# Minibinder design against a Godonkavirus RuvC-like resolvase

Target, the RuvC-like resolvase from Godonkavirus: METMVVWPETVAILGIDPGKHVGIAHFLLKRGTFGAAHPLLGNGYRLYAHSSTTVTGEENYIQSLHHAVDLLGRVGRADVKVVTCEQFVFTRTSMTGQQKDALIATGALKAWVWKQNDPDMYEFYSQKPSEAKTLVSNDVLKELNLKKYGDKKTDHELMAARHALLFAHKYTNRKITLK

Starting binder: SIEIVSEQNKQAADYIYEQIEKYQKIIEETGKDREEAAEELNEKLEKYLTENYKDSDARKILISFAKFNVEQEIQ

A model of the two together, with the target as the first chain:
């Protein structure tokens, strides 16, 4: 019996770690023989290209997210484009300033996706920070060259990369499906 | 505001893609090593962005995007 789902050749992923400092990661997954293979990636996908950065976000946090989404839209032959963002987690103290950043980022990212020329190519996923840290350990980051020994990358851009890789794991191992 | 972000990104992206095309031709015509070409191109693009865009969050994101594209297209 054939599967009813055709797997895309390429998937571009934007990972976001919101906050006072914003982590931004762009990933490209590609099926085939080029790129970094890893046990977390299934269905023949490899990490073909990646980059990450940390920005201050203090004065124009929403504009930085706009730049990140706009640039995701400029990734050429990506068959699917995915935006991942750290999920807001309710606590007993509820809406603290730092917890609000995830809600604001989620709203802004969805709005910027909606304004893209082809919003139907985009999917959005919110993800728990604890799940991202547990699945995507520092050893995993090193195995995929997302973190190098002596690297001065901040926790924020590494956390953005964890979110991008967490989604990649779930999708390529059929733990979630895209619409 | 939307127009400003898109225009700024387009200007930078056009330069990035132009330089990538030039390096792809160099690799094809001379057999230049892809890792060496990527390293040279990354330095060139970061220098261009640093010299032509003010120190800002937008510039940091563009520099990161340049590295992403060089890895995708050259390596």
């Amino acid at each position: 019996m054939e599967t009813m789902v055709v797997w895309p050749e390429t998937v571009a992923i934007l990972g976001i770690d919101p906050g006072k400092h914003v982590g931004i990661a762009h990933f490209l997954l590609k099926r085939g023989t080029f790129g970094a293979a890893h046990p977390l990636l299934g269905n023949g996908y490899r990490l073909y290209a990646h980059s990450s950065t940390t920005v201050t976000g203090e004065e124009n946090y929403i504009q930085s997210l706009h730049h990140a989404v706009d640039l995701l839209g400029r990734v050429g032959r990506a068959d699917v484009k995915v935006v991942t963002c750290e999920q807001f987690v309710f606590t007993r103290t509820s809406m603290t300033g730092q917890q609000k950043d995830a809600l604001i980022a989620t709203g802004a990212l969805k709005a910027w996706v909606w304004k893209q020329n082809d919003p139907d190519m985009y999917e959005f996923y919110s993800q728990k920070p604890s799940e991202a840290k547990t699945l995507v350990s520092n050893d995993v980051l090193k195995e995929l060259n997302l973190k190098k020994y002596g690297d001065k990358k901040t926790d924020h851009e590494l956390m953005a990369a964890r979110h991008a890789l967490l989604f990649a794991h779930k999708y390529t191992n059929r733990k979630i499906t895209l619409k | 505001s939307i127009e400003i972000v898109s225009e700024q990104n387009k200007q930078a992206a056009d330069y990035i893609y132009e330089q990538i095309e030039k390096y792809q031709k160099i690799i094809e015509e001379t057999g230049k090593d892809r890792e060496e070409a990527a390293e040279e191109l990354n330095e060139k693009l970061e220098k261009y962005l640093t010299e032509n865009y003010k120190d800002s969050d937008a510039r940091k994101i563009l520099i990161s995007f340049a590295k992403f594209n060089v890895e995708q297209e050259i390596q």

All structures and outcomes here were computed, and none was confirmed by experiment.

## The helix 3 face and the edge near target Arg74

The first mutant, I61V, shortened an isoleucine in binder helix 3 that lay against target Ile24, Val55 and Ser64. It was predicted to be a far worse binder than the starting design, which remained the template (the best design so far). Val61 touched target His67 and Ala68 instead, and binder Lys60 lost contact with target Val55. The extra methyl group of isoleucine probably helped seat the helix.

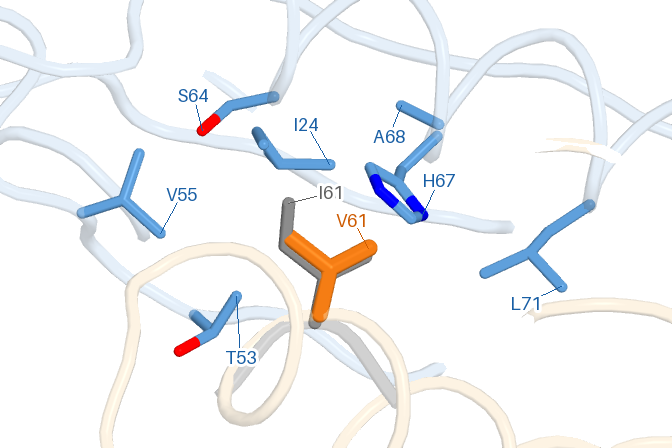
I61V, with the old side chain in gray, the new one in orange, and target residues including Ile24, Val55 and His67 in blue. Throughout, dashed lines are the polar contacts of just the one model drawn; the discussion ignores those that don't recur across predictions.

A13R placed a long, positive side chain in helix 1, where alanine had only grazed target Arg74. The change severely compromised predicted affinity. No reliable binding pose emerged, so crowding or repulsion by Arg74 could only be suspected.

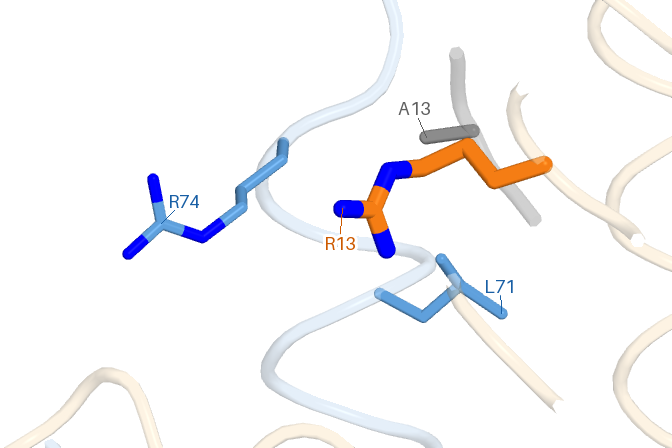
A13R beside target Leu71 and Arg74.

S64L replaced a helix 3 serine that touched target Thr53 and hydrogen-bonded to target Ser51 through both side chain and backbone. The modelled interface bound about as well as before, and the change was not kept. Leu64 retained the backbone bond and met target Ile24, His26, Ser51, Ser52 and Thr53, so added packing may have offset the lost hydroxyl.

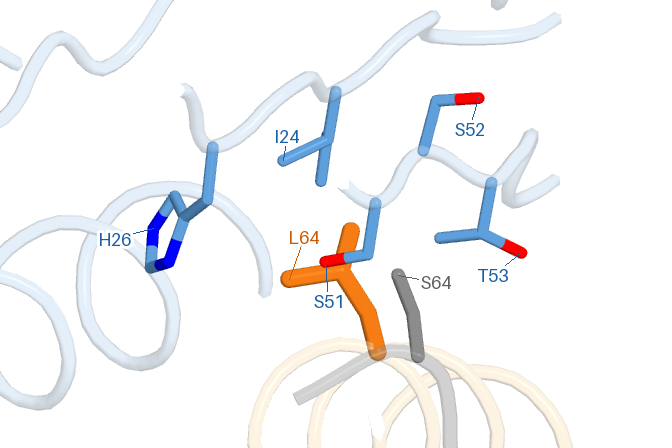
S64L with target Ile24, His26 and Ser51 to Thr53.

## The N-terminal end of helix 1

I2S put a small polar residue where isoleucine had rested on target His66, Trp112 and Lys115. Predicted binding improved, and this mutant became the template. Ser2 touched only Lys115, but binder Asn9 gained contact with target His67, and binder Ser64 bonded to the backbone of target Ser52. Removing bulk may have let both helices settle more closely.

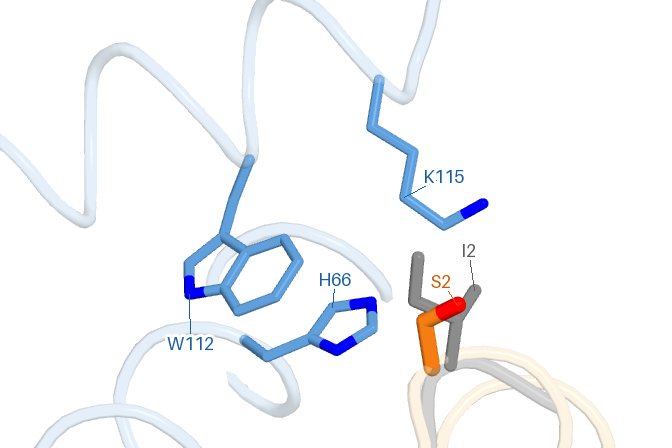
I2S near target His66, Trp112 and Lys115.

S6N altered a serine whose side chain and backbone both hydrogen-bonded to target Arg74. The mutant was computed to be a worse binder than the template. Asn6 kept only the backbone bond, and a new bond from binder Lys60 to the backbone of target Thr54 apparently did not compensate. The short hydroxyl probably suited the distance to Arg74 better than an amide.

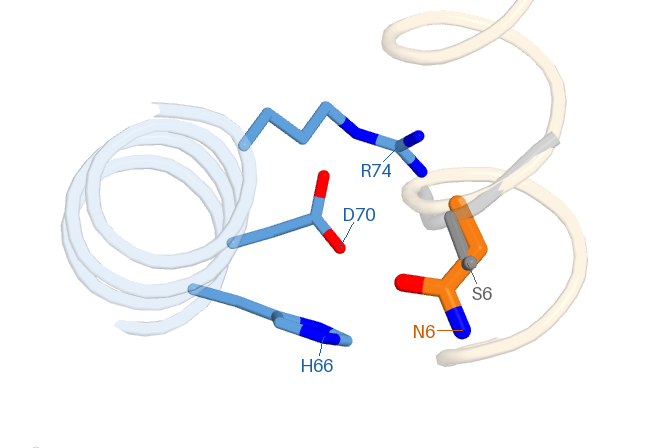
S6N with target His66, Asp70 and Arg74.

## Along the target strand and the helix bearing His67 and Arg74

E71A trimmed a helix 3 glutamate that touched target Ala49 and bonded to the backbone of target His50. Predicted affinity was essentially conserved, and the template stayed as it was. Ala71 kept the Ala49 contact without the hydrogen bond, suggesting that the bond contributed little.

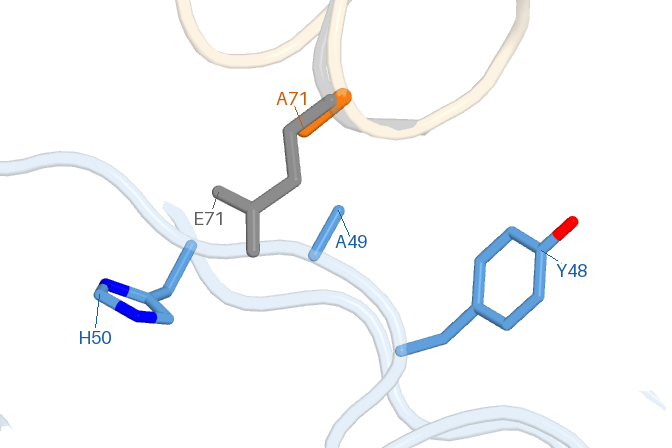
E71A alongside target Tyr48, Ala49 and His50.

A13W introduced a large aromatic group at the binder alanine that skimmed target Arg74. The interface was predicted to bind far worse, and the binder could not be placed with confidence. Since uncharged tryptophan fared like arginine, bulk was a plausible shared cause.

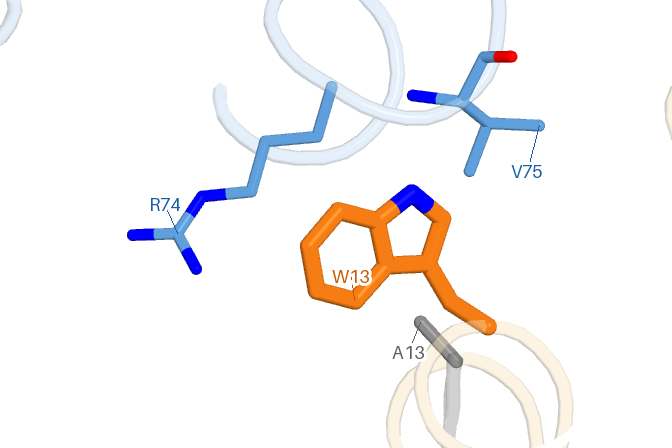
A13W next to target Arg74 and Val75.

F65L removed a helix 3 aromatic ring that leaned on target Leu71 and Arg74. Predicted binding deteriorated sharply versus the template, leaving no trustworthy pose to inspect. Leucine is also hydrophobic, so the ring's size or flat shape probably mattered.

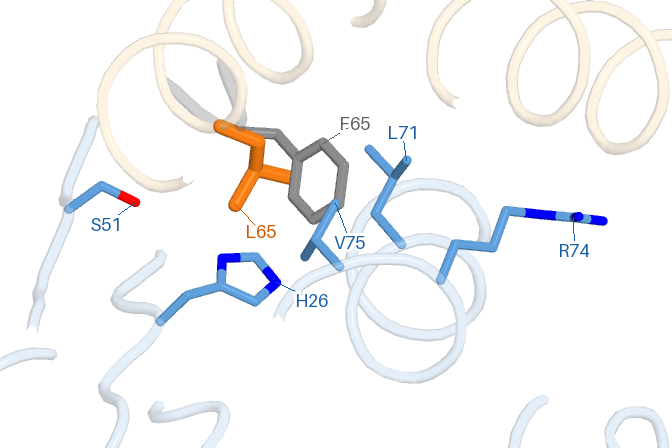
F65L among target His26, Leu71, Arg74 and Val75.

N9V replaced a helix 1 asparagine that hydrogen-bonded to target His67 and Asp70 and also touched Leu71 and Arg74. The mutant was a far worse predicted binder than the template. Val9 contacted His67 and Leu71 without hydrogen bonds. Binder Ser6 lost its bonds to target Arg74 and binder Val5 left target His66, although binder Glu73 gained contact with target Arg77. The amide seemed to anchor this stretch of helix.

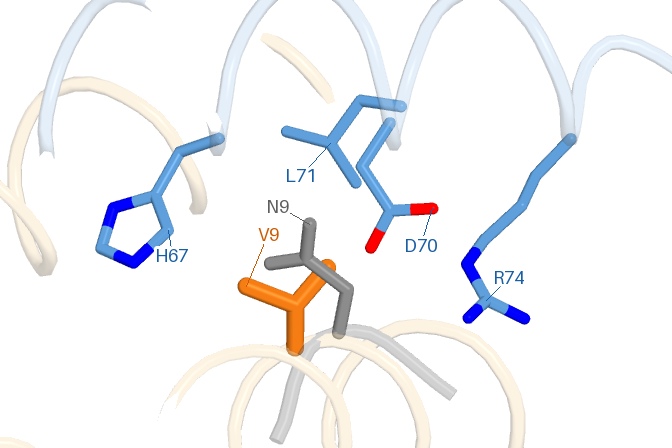
N9V facing target His67, Asp70, Leu71 and Arg74.

K10I swapped a helix 1 lysine, in marginal contact with target Arg74, for a branched hydrophobic residue. Computed affinity was heavily compromised. No dependable pose was found, and the lysine's faint contact did not explain so large a loss.

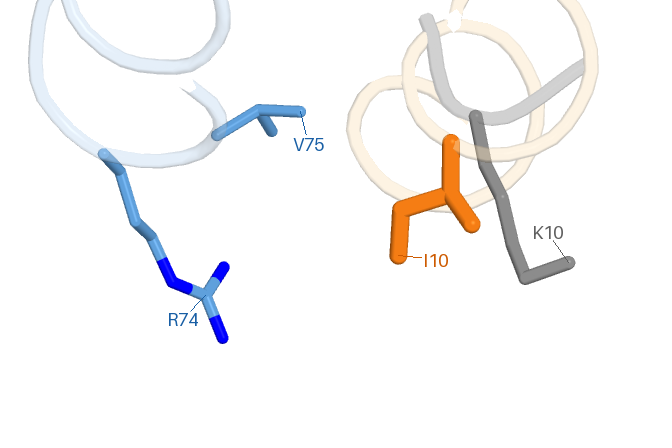
K10I near target Arg74 and Val75.

V5E brought a negative charge to a helix 1 site nestled against target Gln63, His66 and His67. The modelled interface bound worse. Glu5 bonded to Gln63 and still touched His67, and binder Ser6 gained a bond to target Asp70. However, the His66 contact disappeared, binder Asn9 lost packing against target His67 and Arg74, and binder Asp57 came near the like-charged target Glu58. Looser packing and repulsion may have outweighed the new bonds.

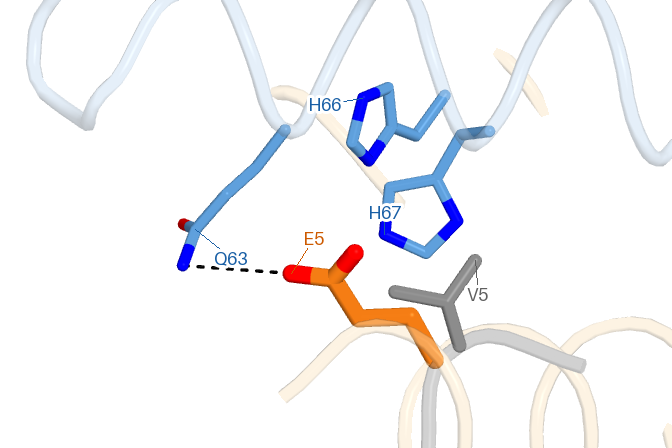
V5E with target Gln63, His66 and His67.

## The aromatic residues and C-terminal end of helix 3

F65V put a small, branched side chain in place of the ring lying on target Leu71 and Arg74. Predicted binding fell far below that of the template. Val65 touched target His26, Leu71 and Val75, and binder Tyr17 and Asn69 also reached Val75. Meanwhile, target Arg74 lost its contacts with binder positions 6, 9 and 65. Together with F65L, this suggested that the ring supported the arrangement around Arg74 in a way that smaller aliphatic groups could not.

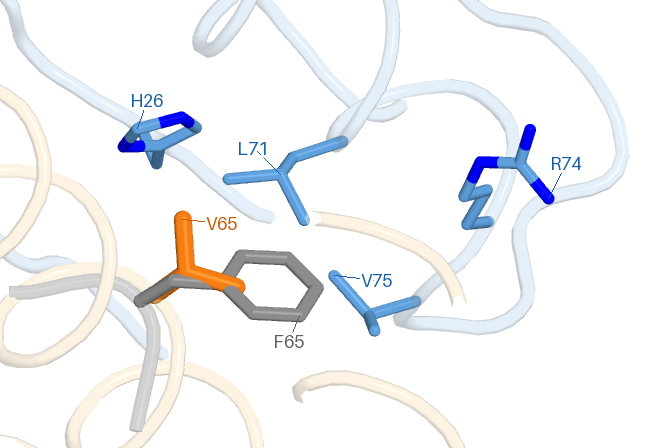
F65V among target His26, Leu71, Arg74 and Val75.

F68N substituted a small amide for a ring that spanned target His26, Phe27, Leu28, Ala49, His50 and Val75. The mutant was predicted to be a much poorer binder than the template. Its pose was uncertain, but asparagine probably could not cover this broad, largely nonpolar patch.

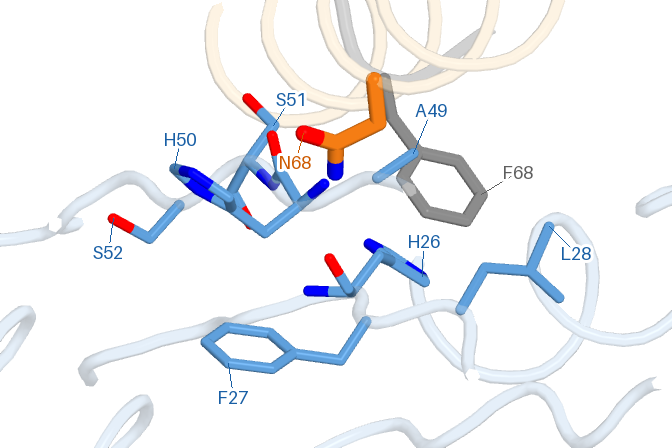
F68N laid onto the earlier design's pose, with target His26 to Leu28 and Ala49 to Ser52.

E73Y replaced a glutamate that formed a salt bridge with target Arg77. Predicted affinity improved, and the mutant became the template, now carrying I2S and E73Y. Tyr73 only brushed target Gly76, so the contacts did not account for the gain, though the salt bridge appeared dispensable.

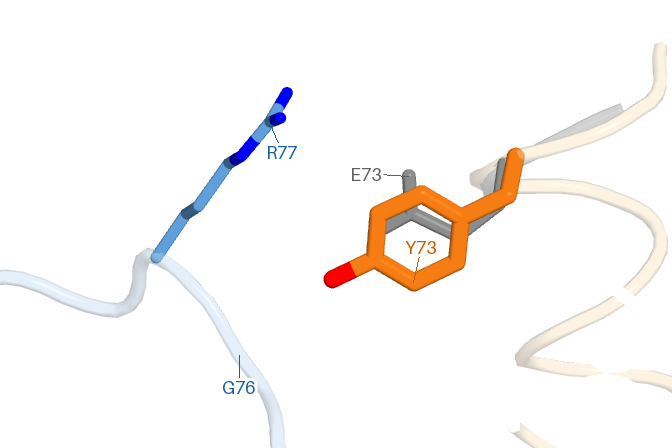
E73Y beside target Gly76 and Arg77.

## The middle of helix 1

Q8M changed a glutamine at the fringe of target His67. The interface was predicted to bind much as before, and the change was not carried forward. Met8 lay more fully against His67, but this peripheral contact seemed to add little.

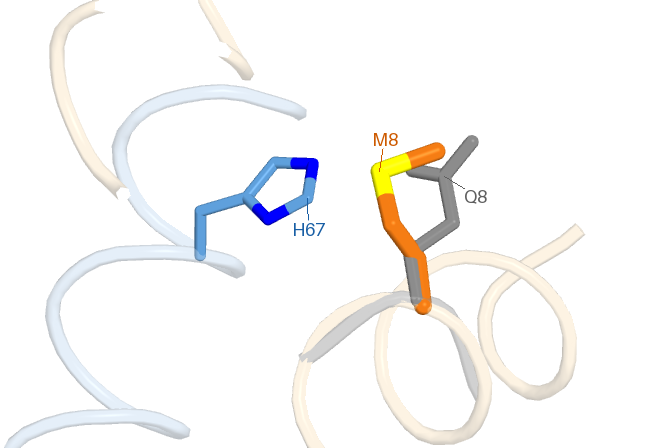
Q8M next to target His67.

A13D placed a short acidic side chain where alanine just reached target Arg74. Predicted binding held steady, and the template kept its alanine. Asp13 rested against Arg74, and binder Phe65 gained contact with target Val75. Aspartate was probably tolerated because it is much smaller than arginine or tryptophan and its charge is compatible with Arg74.

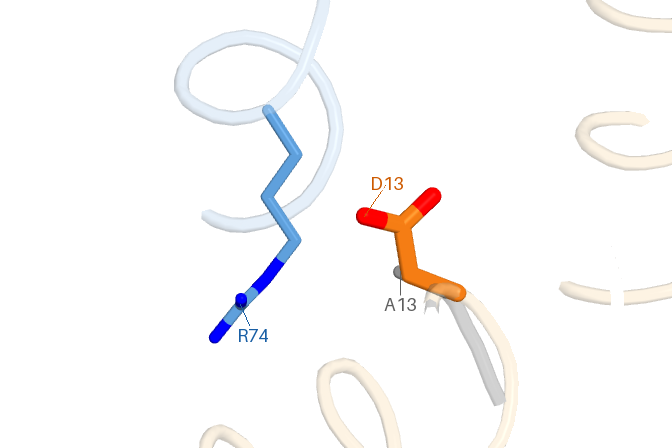
A13D next to target Arg74.

N9Q lengthened by one methylene the amide side chain that bonded to target His67 and Asp70 and touched Leu71 and Arg74. The mutant was computed to be a far worse binder than the template. Gln9 kept the bond to the His67 backbone and packing against His67 and Leu71, but lost Asp70, Arg74 and the bond to the His67 side chain. Binder Ala58 also left target His67, while binder Gln72 gained a backbone bond to target Tyr48. Taken with N9V, this implied that the site needed both the polarity and the reach of asparagine.

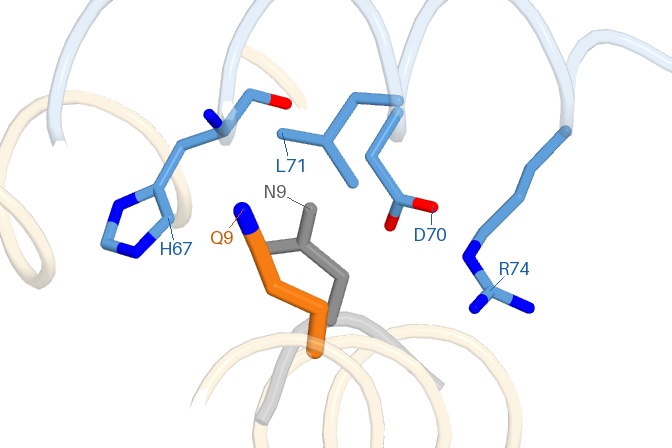
N9Q facing target His67, Asp70, Leu71 and Arg74.

## The whole interface

The best design carried I2S and E73Y and was predicted to bind far better than the start, with a confidently modelled interface.

Final binder: SSEIVSEQNKQAADYIYEQIEKYQKIIEETGKDREEAAEELNEKLEKYLTENYKDSDARKILISFAKFNVEQYIQ

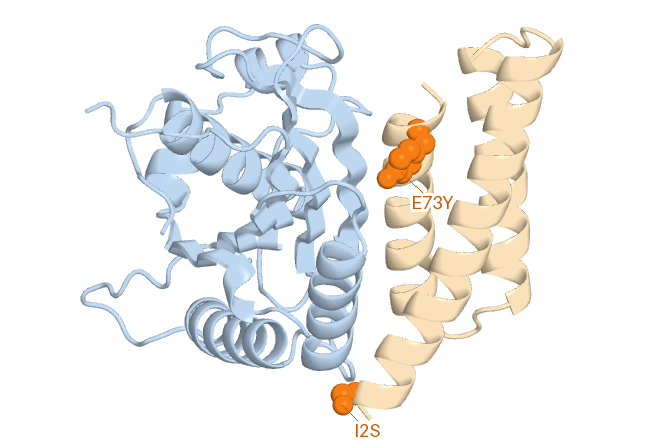
The final complex, with the target in pale blue, the binder in pale orange, and the I2S and E73Y side chains as orange spheres.

The predictions favored a binder that paired closely fitted polar contacts on helix 1 with hydrophobic packing on helix 3. On helix 1, that meant asparagine at position 9 for target His67 and Asp70, serine at 6 for target Arg74, and nonpolar valine at 5. On helix 3, it meant isoleucine at 61 against target Ile24 and Val55, phenylalanine at 65 on target Leu71 and Arg74, and phenylalanine at 68 across the target strands.

At the binder's ends, the predictions preferred a small serine at position 2 and tyrosine at 73, while positions 8, 64 and 71 tolerated the changes tried. They argued against shrinking the hydrophobic anchors, altering the length or polarity of Asn9, enlarging Ser6, or placing glutamate at 5, isoleucine at 10 or a bulky residue at 13.